Designing a minibinder against a DUF2511 domain

A binder at this site had to meet two kinds of chemistry at once: leucine and valine side chains, which shed water readily, lay close to charged and polar groups, which must be compensated when buried. The target was a DUF2511 domain-containing protein from Cellulomonas sp. PSBB021, and the starting design was a helical minibinder of 67 residues. All structures and binding effects described here came from prediction, not from measurement.

Target sequence: MFAAVAVLALTSCASESAPTDSISTNGKDLVAAKILEVWPLTVEEGLLECWPDQSVTFTVDDRIYAVNGRARGQLDEHADWADITDIALPGEGVNGSTLDLLDFVSYATNFC

Starting binder: SLSRRDKRKIIQYVKTLIYDLDVPLENVGEVVYERYVKKLGSREAERFLRDALEAARTGDWAEVERQ

Co-folded model of the target and the binder:
């Protein structure tokens, strides 16, 4: 006689499927504000979202990109997610893409 | 001397490169040096980068994060 157990399970499932916070991000604005030196992605606008497990995603035109290690480590579990590196610009020099992505990923992670 | 803010930034860069961007540990030092540590012009900052790289190698961040 423990109907309360079923209710708790339903509540837990609902919590796991929703982000905790989001912000629309425009790369030109972040560069103009000197938050980033250069915008590292092939697309300039998207929705940055924080998830309860501290995963960070960047959504562009219904395509969801995993940004941080927590999110990128879950790509096998999310068929509708892609790796943020798929839309990374090459940058300048030997480590150009890595250098440009470093500040974006760091910013995105601190958003959470 | 090396500020607490600079120490936190060095740690943040090392962690982001390794855990979020999958950069091999042997390449992390030159990236963080080029991005941040070189412009500080400080042997203390270079030493702290080496300490952060050792923390990454062992997985034990406690000492460098206490500073």
């Amino acid at each position: 006689m423990f109907a309360a157990v079923a209710v708790l399970a339903l509540t837990s499932c609902a919590s796991e499927s929703a982000p905790t916070d989001s912000i629309s991000t425009n790369g030109k604005d972040l560069v103009a504000a000197k938050i980033l030196e250069v915008w590292p992605l092939t697309v300039e606008e998207g929705l940055l979202e924080c998830w309860p497990d501290q995963s960070v995603t960047f959504t562009v035109d219904d395509r969801i990109y995993a940004v941080n290690g927590r999110a990128r480590g879950q790509l096998d579990e999310h068929a509708d997610w892609a790796d943020i590196t798929d839309i990374a610009l090459p940058g300048e020099g030997v480590n150009g893409s890595t250098l440009d992505l470093l500040d974006f990923v760091s910013y995105a992670t601190n958003f959470c | 001397s090396l500020s607490r803010r600079d120490k936190r930034k060095i740690i943040q860069y090392v962690k982001t490169l390794i855990y979020d961007l999958d950069v091999p540990l042997e390449n992390v030092g030159e990236v963080v040096y080029e991005r941040y540590v070189k412009k500080l012009g400080s042997r203390e900052a270079e030493r702290f980068l080496r300490d952060a790289l050792e923390a990454a190698r062992t997985g034990d961040w406690a000492e460098v994060e206490r500073q």

In the starting model, the binder's first helix laid Tyr13, Thr16, Leu17 and Leu21 against target Leu102, with Leu21 also reaching Leu101. Binder Gln12 hydrogen-bonded to target Ser106, Asp20 engaged target Asn68, Gly69 and Arg72, and Asp22 formed a salt bridge with Arg72. From the second helix, binder Arg35 paired with target Asp103. Each mutant was made from, and compared with, the best design so far, called the reference. All mutations were in the binder.

1. The binder was modified through p.Tyr13Thr/p.Tyr19Trp, and its predicted affinity fell. Tyr13 had rested against target Leu102 and hydrogen-bonded to Asp103; the shorter threonine kept only the leucine contact. Position 19 merely grazed target Gly69 with either ring, so the lost hydrogen bond was the likelier cause. The starting design remained the reference.

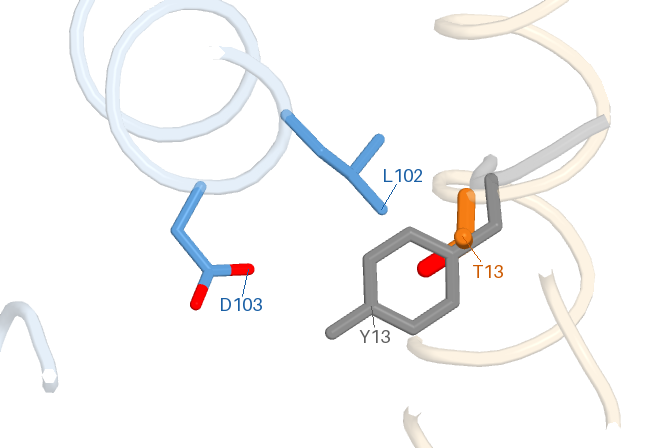
The p.Tyr13Thr mutation near target Leu102 and Asp103, with the old side chain gray, the new one orange and target residues blue. Only one of the repeated predictions is pictured each time, with dashes for its possible hydrogen bonds; only those that persist from model to model count as bonds in the text.

2. With p.Gln12Leu/p.Leu21Gln, predicted binding dropped far below the reference. No reliable bound arrangement emerged. Leucine could not reproduce the hydrogen bond from Gln12 to target Ser106, while glutamine put a polar amide where Leu21 had met target Leu101 and Leu102. Either mismatch could have been responsible, and neither mutation was kept.

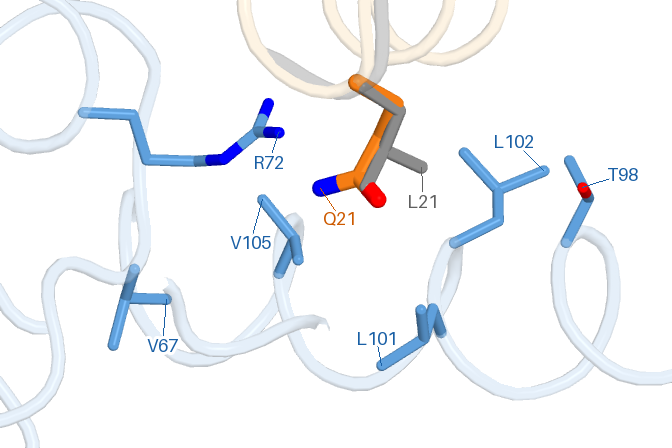
The p.Leu21Gln mutation, overlaid on the reference pose, near target Thr98, Leu101, Leu102 and Val105.

3. The pair p.Glu34Gln/p.Arg35Lys left the binder's predicted hold tighter. On the second helix, Glu34 had lacked a stable partner, whereas Gln34 hydrogen-bonded to the backbone of target Val94 and lay against Leu99. An amide can donate hydrogen bonds, which a carboxylate cannot. Lys35 preserved arginine's contact with target Leu99 and salt bridge to Asp103, adding contact with Leu102 and a hydrogen bond to the Leu99 backbone. Both mutations plausibly contributed, and this mutant became the reference.

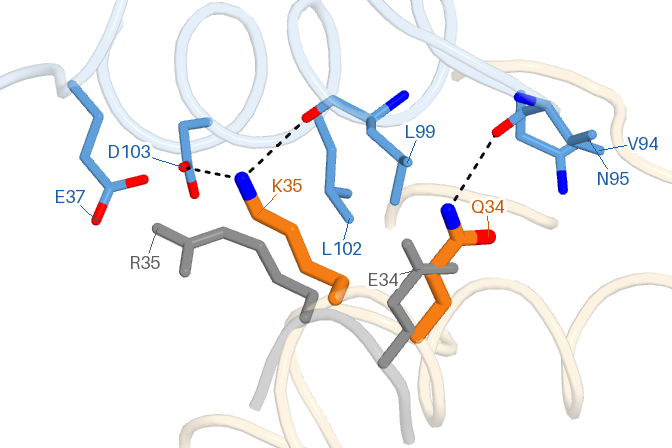
The p.Glu34Gln/p.Arg35Lys mutations near target Val94, Asn95, Leu99, Leu102 and Asp103.

4. After p.Leu21Met/p.Asp22Glu, predicted affinity rose. In the reference, Leu21 only brushed the target; the longer, more flexible methionine settled against target Thr98, Leu101, Leu102 and Val105. Glu22 maintained the salt bridge to target Arg72. Elsewhere, binder Gln12 took over from Thr16 in hydrogen-bonding to target Ser106, Thr16 now rested against that serine, and Gln34 gained a hydrogen bond to target Asn95. Better nonpolar fit was a plausible explanation. Both mutations were carried forward in the new reference.

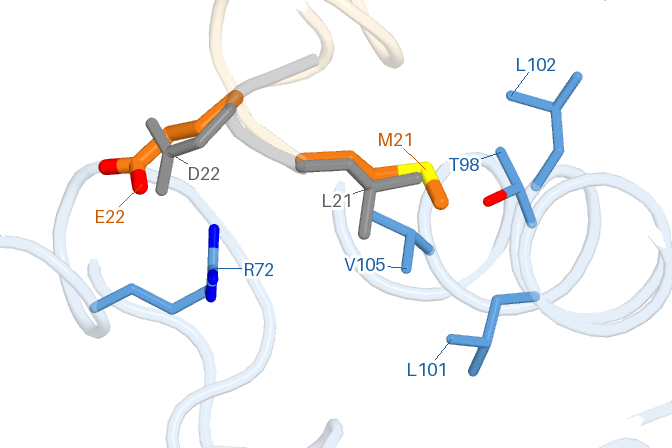
The p.Leu21Met/p.Asp22Glu mutations near target Arg72, Thr98, Leu101, Leu102 and Val105.

5. For p.Leu17Gln/p.Glu22Ala, computed binding was sharply down. The complex could not be modelled with confidence. Glutamine replaced the hydrocarbon that Leu17 had presented to target Leu102, and alanine removed the charge that paired with target Arg72. Burying an amide against leucine would probably be costly, but this mutant did not separate the two effects. The reference stood.

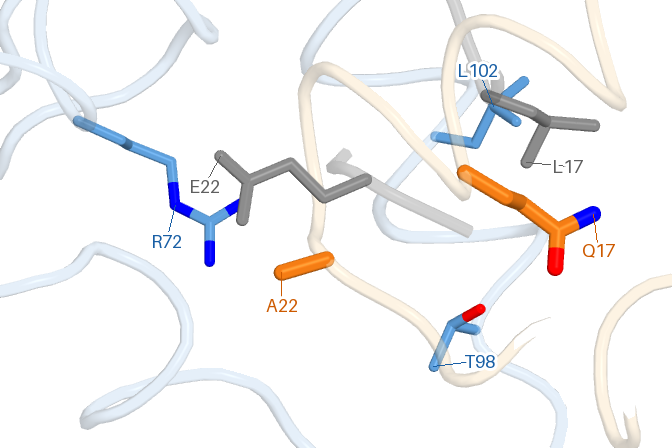
The p.Leu17Gln/p.Glu22Ala mutations near target Arg72, Thr98 and Leu102.

6. The combination p.Leu17Lys/p.Glu22Asp left the predicted hold much looser. Again the binder found no dependable placement. Aspartate at position 22 had already bridged to target Arg72 in earlier designs, so suspicion fell on Lys17, which brought a charge to the nonpolar contact with target Leu102. Neither mutation was retained.

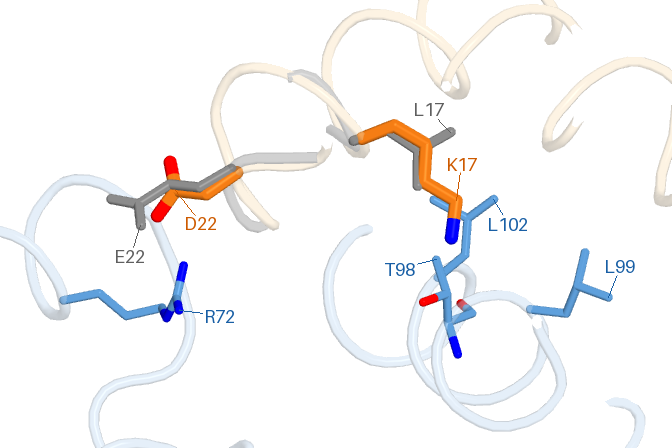
The p.Leu17Lys/p.Glu22Asp mutations, overlaid on the reference pose, near target Arg72, Leu99 and Leu102.

7. When the binder received p.Gln12Val/p.Tyr13Arg, its predicted affinity fell steeply. No trustworthy complex was obtained. Valine lacked the amide that had bonded to target Ser106. Arginine might in principle have paired with target Asp103, but it gave up the aromatic ring that had covered Leu102. The two effects could not be told apart, and the reference was unchanged.

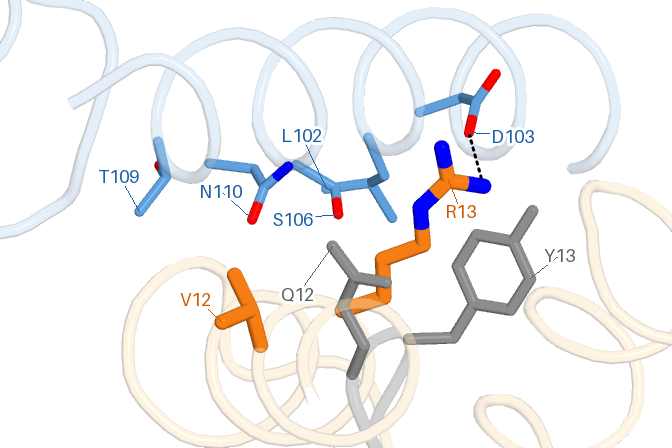
The p.Gln12Val/p.Tyr13Arg mutations near target Leu102, Asp103 and Ser106.

8. With p.Met21Leu/p.Glu30Arg, predicted binding lay far below the reference. Leu21 still met target Leu101 and Leu102 but fell short of Thr98 and Val105. Glu30 had skimmed target Asn95, and arginine found no lasting partner. Contacts from binder Thr16 to target Ser106, Glu22 to Arg72 and Val31 to Asn95 also disappeared. This suggested that methionine helped seat the wider interface, although Arg30 may have shared the blame. The mutant was set aside.

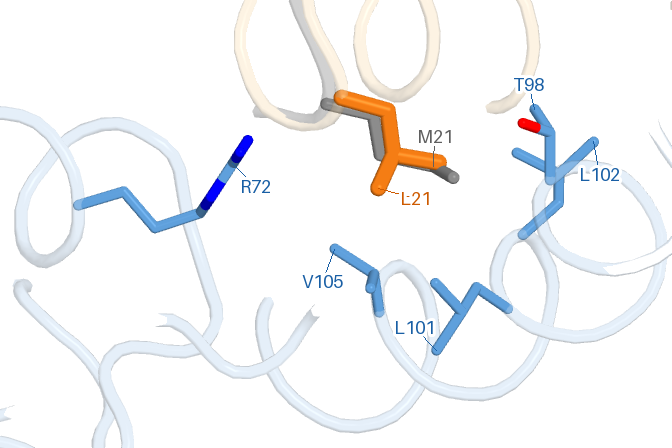
The p.Met21Leu mutation near target Thr98, Leu101, Leu102 and Val105.

9. The pair p.Glu22Arg/p.Lys39Arg left the predicted hold about as it was. Charge reversal abolished the salt bridge to target Arg72, leaving Arg22 in glancing contact, while the backbone of binder Met21 gained a hydrogen bond to Arg72. Position 39 lost only a faint contact with target Glu37. The bridge thus seemed dispensable, perhaps because water weakens ion pairs at an interface's edge. The reference was kept.

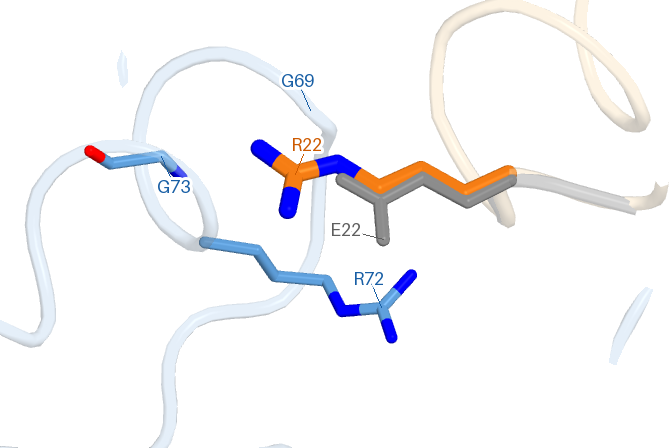
The p.Glu22Arg mutation near target Gly69, Arg72 and Gly73.

10. The binder was altered through p.Glu30Met/p.Lys35Glu, and its expected affinity dropped sharply. Its position on the target became uncertain. Glu30 had made only marginal contact with target Asn95, whereas Lys35 had engaged Leu99, Leu102 and Asp103. Glutamate there would face another carboxylate, making repulsion from target Asp103 the likelier explanation. Neither mutation went forward.

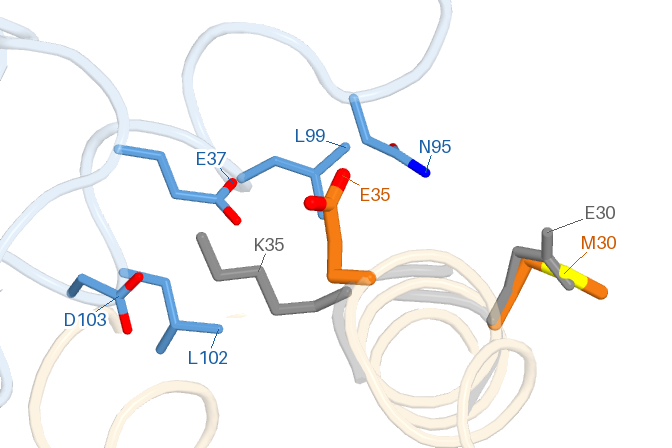
The p.Glu30Met/p.Lys35Glu mutations, overlaid on the reference pose, near target Asn95, Leu99, Leu102 and Asp103.

11. For p.Gln12Leu/p.Lys35Arg, predicted binding was far down. Leu12 lost the hydrogen bond to target Ser106, and binder Thr16 also parted from that serine. Arg35 kept the salt bridge to target Asp103 and contact with Leu102 but no longer engaged Leu99, which binder Val31 now met. Preserving the charge was therefore not enough to save this pair, and the reference stood. Since Leu12 allowed a defined complex here, Gln21 became the stronger suspect in mutant 2.

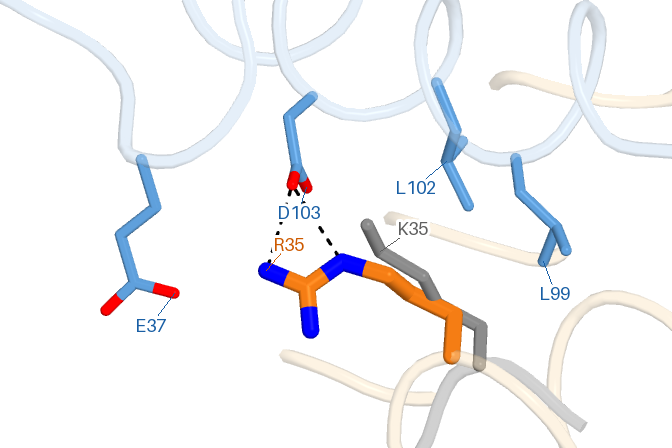
The p.Lys35Arg mutation near target Leu99, Leu102 and Asp103.

12. The combination p.Thr16Leu/p.Leu17Tyr left the modelled hold much looser. No convincing bound structure resulted. Thr16 had fitted against target Leu102, Val105 and Ser106, with Leu17 beside it on Leu102. Both replacements were larger and may have crowded the binder's helix away from the target's. Both were discarded.

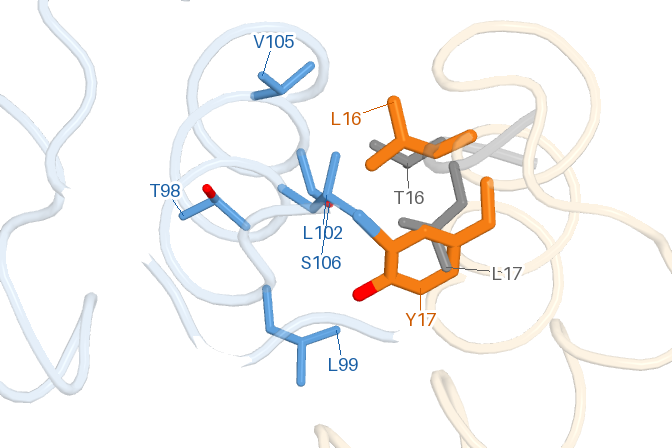
The p.Thr16Leu/p.Leu17Tyr mutations near target Leu102, Val105 and Ser106.

13. After p.Tyr19Met/p.Glu22Lys, predicted affinity held about steady. Met19 grazed target Gly69 just as tyrosine had. Lys22 gave up the salt bridge and only brushed target Gly69 and Arg72. As in mutant 9, a positive charge was tolerated here, which pointed to position 17 as the main trouble in mutant 5. The reference did not change.

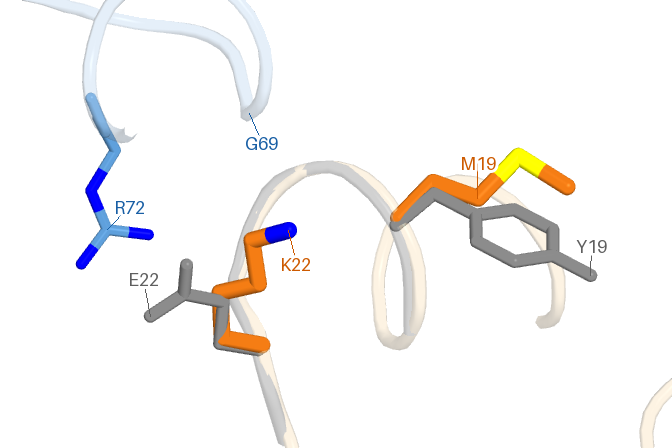
The p.Tyr19Met/p.Glu22Lys mutations near target Gly69 and Arg72.

14. With p.Leu17Phe/p.Asp20Tyr, computed binding fell far below the reference. The binder could not be placed reliably. Phenylalanine kept position 17 nonpolar but set a broad, rigid ring against target Leu102. Tyrosine replaced the small Asp20, which had nestled against target Asn68 and hydrogen-bonded to the Gly69 backbone. Excess bulk at either position could have explained the loss, and neither mutation was kept.

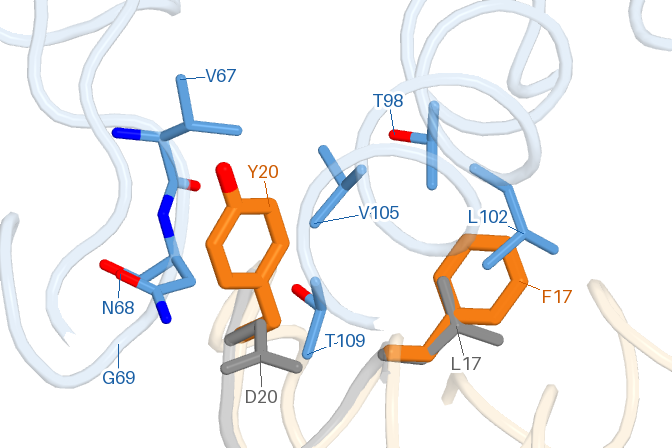
The p.Leu17Phe/p.Asp20Tyr mutations, overlaid on the reference pose, near target Asn68, Gly69 and Leu102.

15. The pair p.Asp20Glu/p.Lys39Glu left the predicted hold essentially unchanged. Glu20 preserved aspartate's contacts with target Asn68, Gly69 and Arg72 and added a hydrogen bond between its own backbone and that of Gly69. The backbone of binder Met21 also bonded to target Arg72, while Glu39 lost lysine's slight contact with target Glu37. Either acid apparently suited position 20, but the extra bonds brought no clear gain, and the reference stayed.

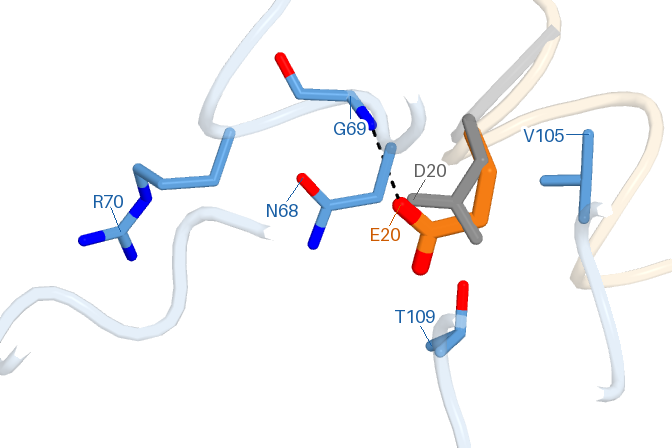
The p.Asp20Glu mutation near target Asn68, Gly69 and Arg70.

16. When the binder took p.Leu17Ile/p.Lys35Met, its predicted affinity fell steeply. No well-defined complex remained. Methionine resembled lysine's hydrocarbon stem but lacked the ammonium group that had bonded to target Asp103 and the Leu99 backbone. Isoleucine, branching closer to the main chain than leucine, may also have fitted target Leu102 poorly. The mutant was not retained.

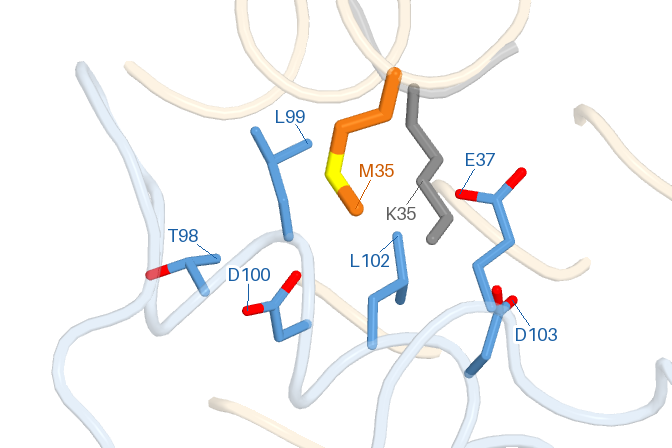
The p.Lys35Met mutation, overlaid on the reference pose, near target Leu99, Leu102 and Asp103.

17. For p.Thr16Arg/p.Val31Ile, predicted binding was sharply down. The modelled placement was again unreliable. Arginine put a long, charged chain where threonine had fitted against target Leu102, Val105 and Ser106. This seemed the harsher change, although isoleucine also added bulk where binder Val31 met target Asn95 and Thr98. The reference stood.

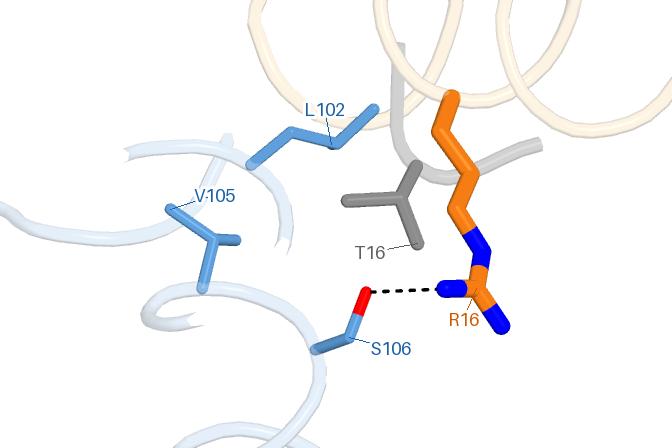
The p.Thr16Arg mutation near target Leu102, Val105 and Ser106.

18. The combination p.Met21Phe/p.Gln34Glu left the predicted hold much looser. The binder shifted on the target. Phe21 still met target Leu101, Leu102 and Val105 but exchanged Thr98 for Arg72. Glu34 lost glutamine's contacts with target Val94, Asn95 and Leu99. Binder Gln12 and Thr16 also parted from target Ser106, and the Glu22 salt bridge broke. A rigid ring and a missing hydrogen-bond donor could each have unseated the binder, and neither mutation was kept.

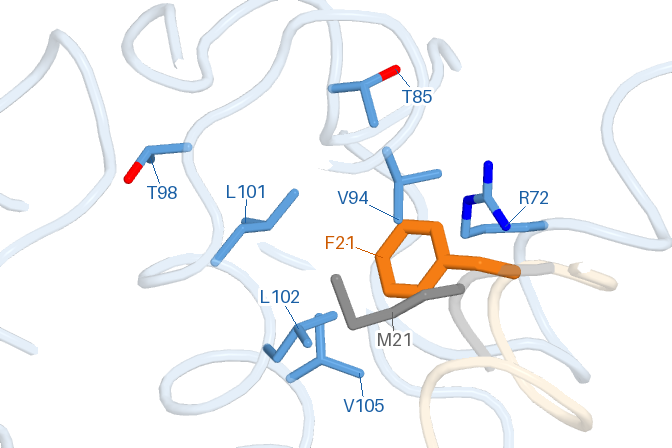
The p.Met21Phe mutation near target Arg72, Thr98, Leu101, Leu102 and Val105.

The best design overall was mutant 4, which differed from the start by p.Leu21Met/p.Asp22Glu/p.Glu34Gln/p.Arg35Lys. It was predicted to bind far better than the starting design, and its interface was modelled with confidence.

Final binder: SLSRRDKRKIIQYVKTLIYDMEVPLENVGEVVYQKYVKKLGSREAERFLRDALEAARTGDWAEVERQ

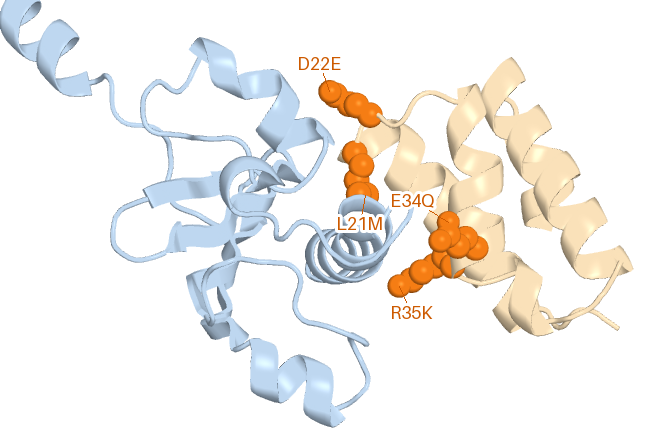
The final complex, with the target pale blue, the binder pale orange and the side chains that differ from the start shown as orange spheres.

Because mutations came in pairs, individual preferences remained inferences. The predictions favored a closely fitted nonpolar core around target Leu102: a compact threonine at binder position 16, leucine at 17, and a flexible methionine at 21 reaching target Thr98, Leu101 and Val105. Around that core they favored binder Gln12 to hydrogen-bond with target Ser106, Tyr13 to span Leu102 and Asp103, and an acidic residue at 20 beside Gly69. On the second helix they favored Val31 against target Asn95 and Thr98, a neutral hydrogen-bond donor such as glutamine at 34, and lysine at 35 to link target Leu99 and Asp103.

Binder positions 19, 22 and 39 appeared permissive. The changes to avoid, according to the predictions, were larger side chains at 16, any of the tested departures from leucine at 17, a polar amide or rigid ring at 21, an acid at 34, and loss of the positive charge at 35.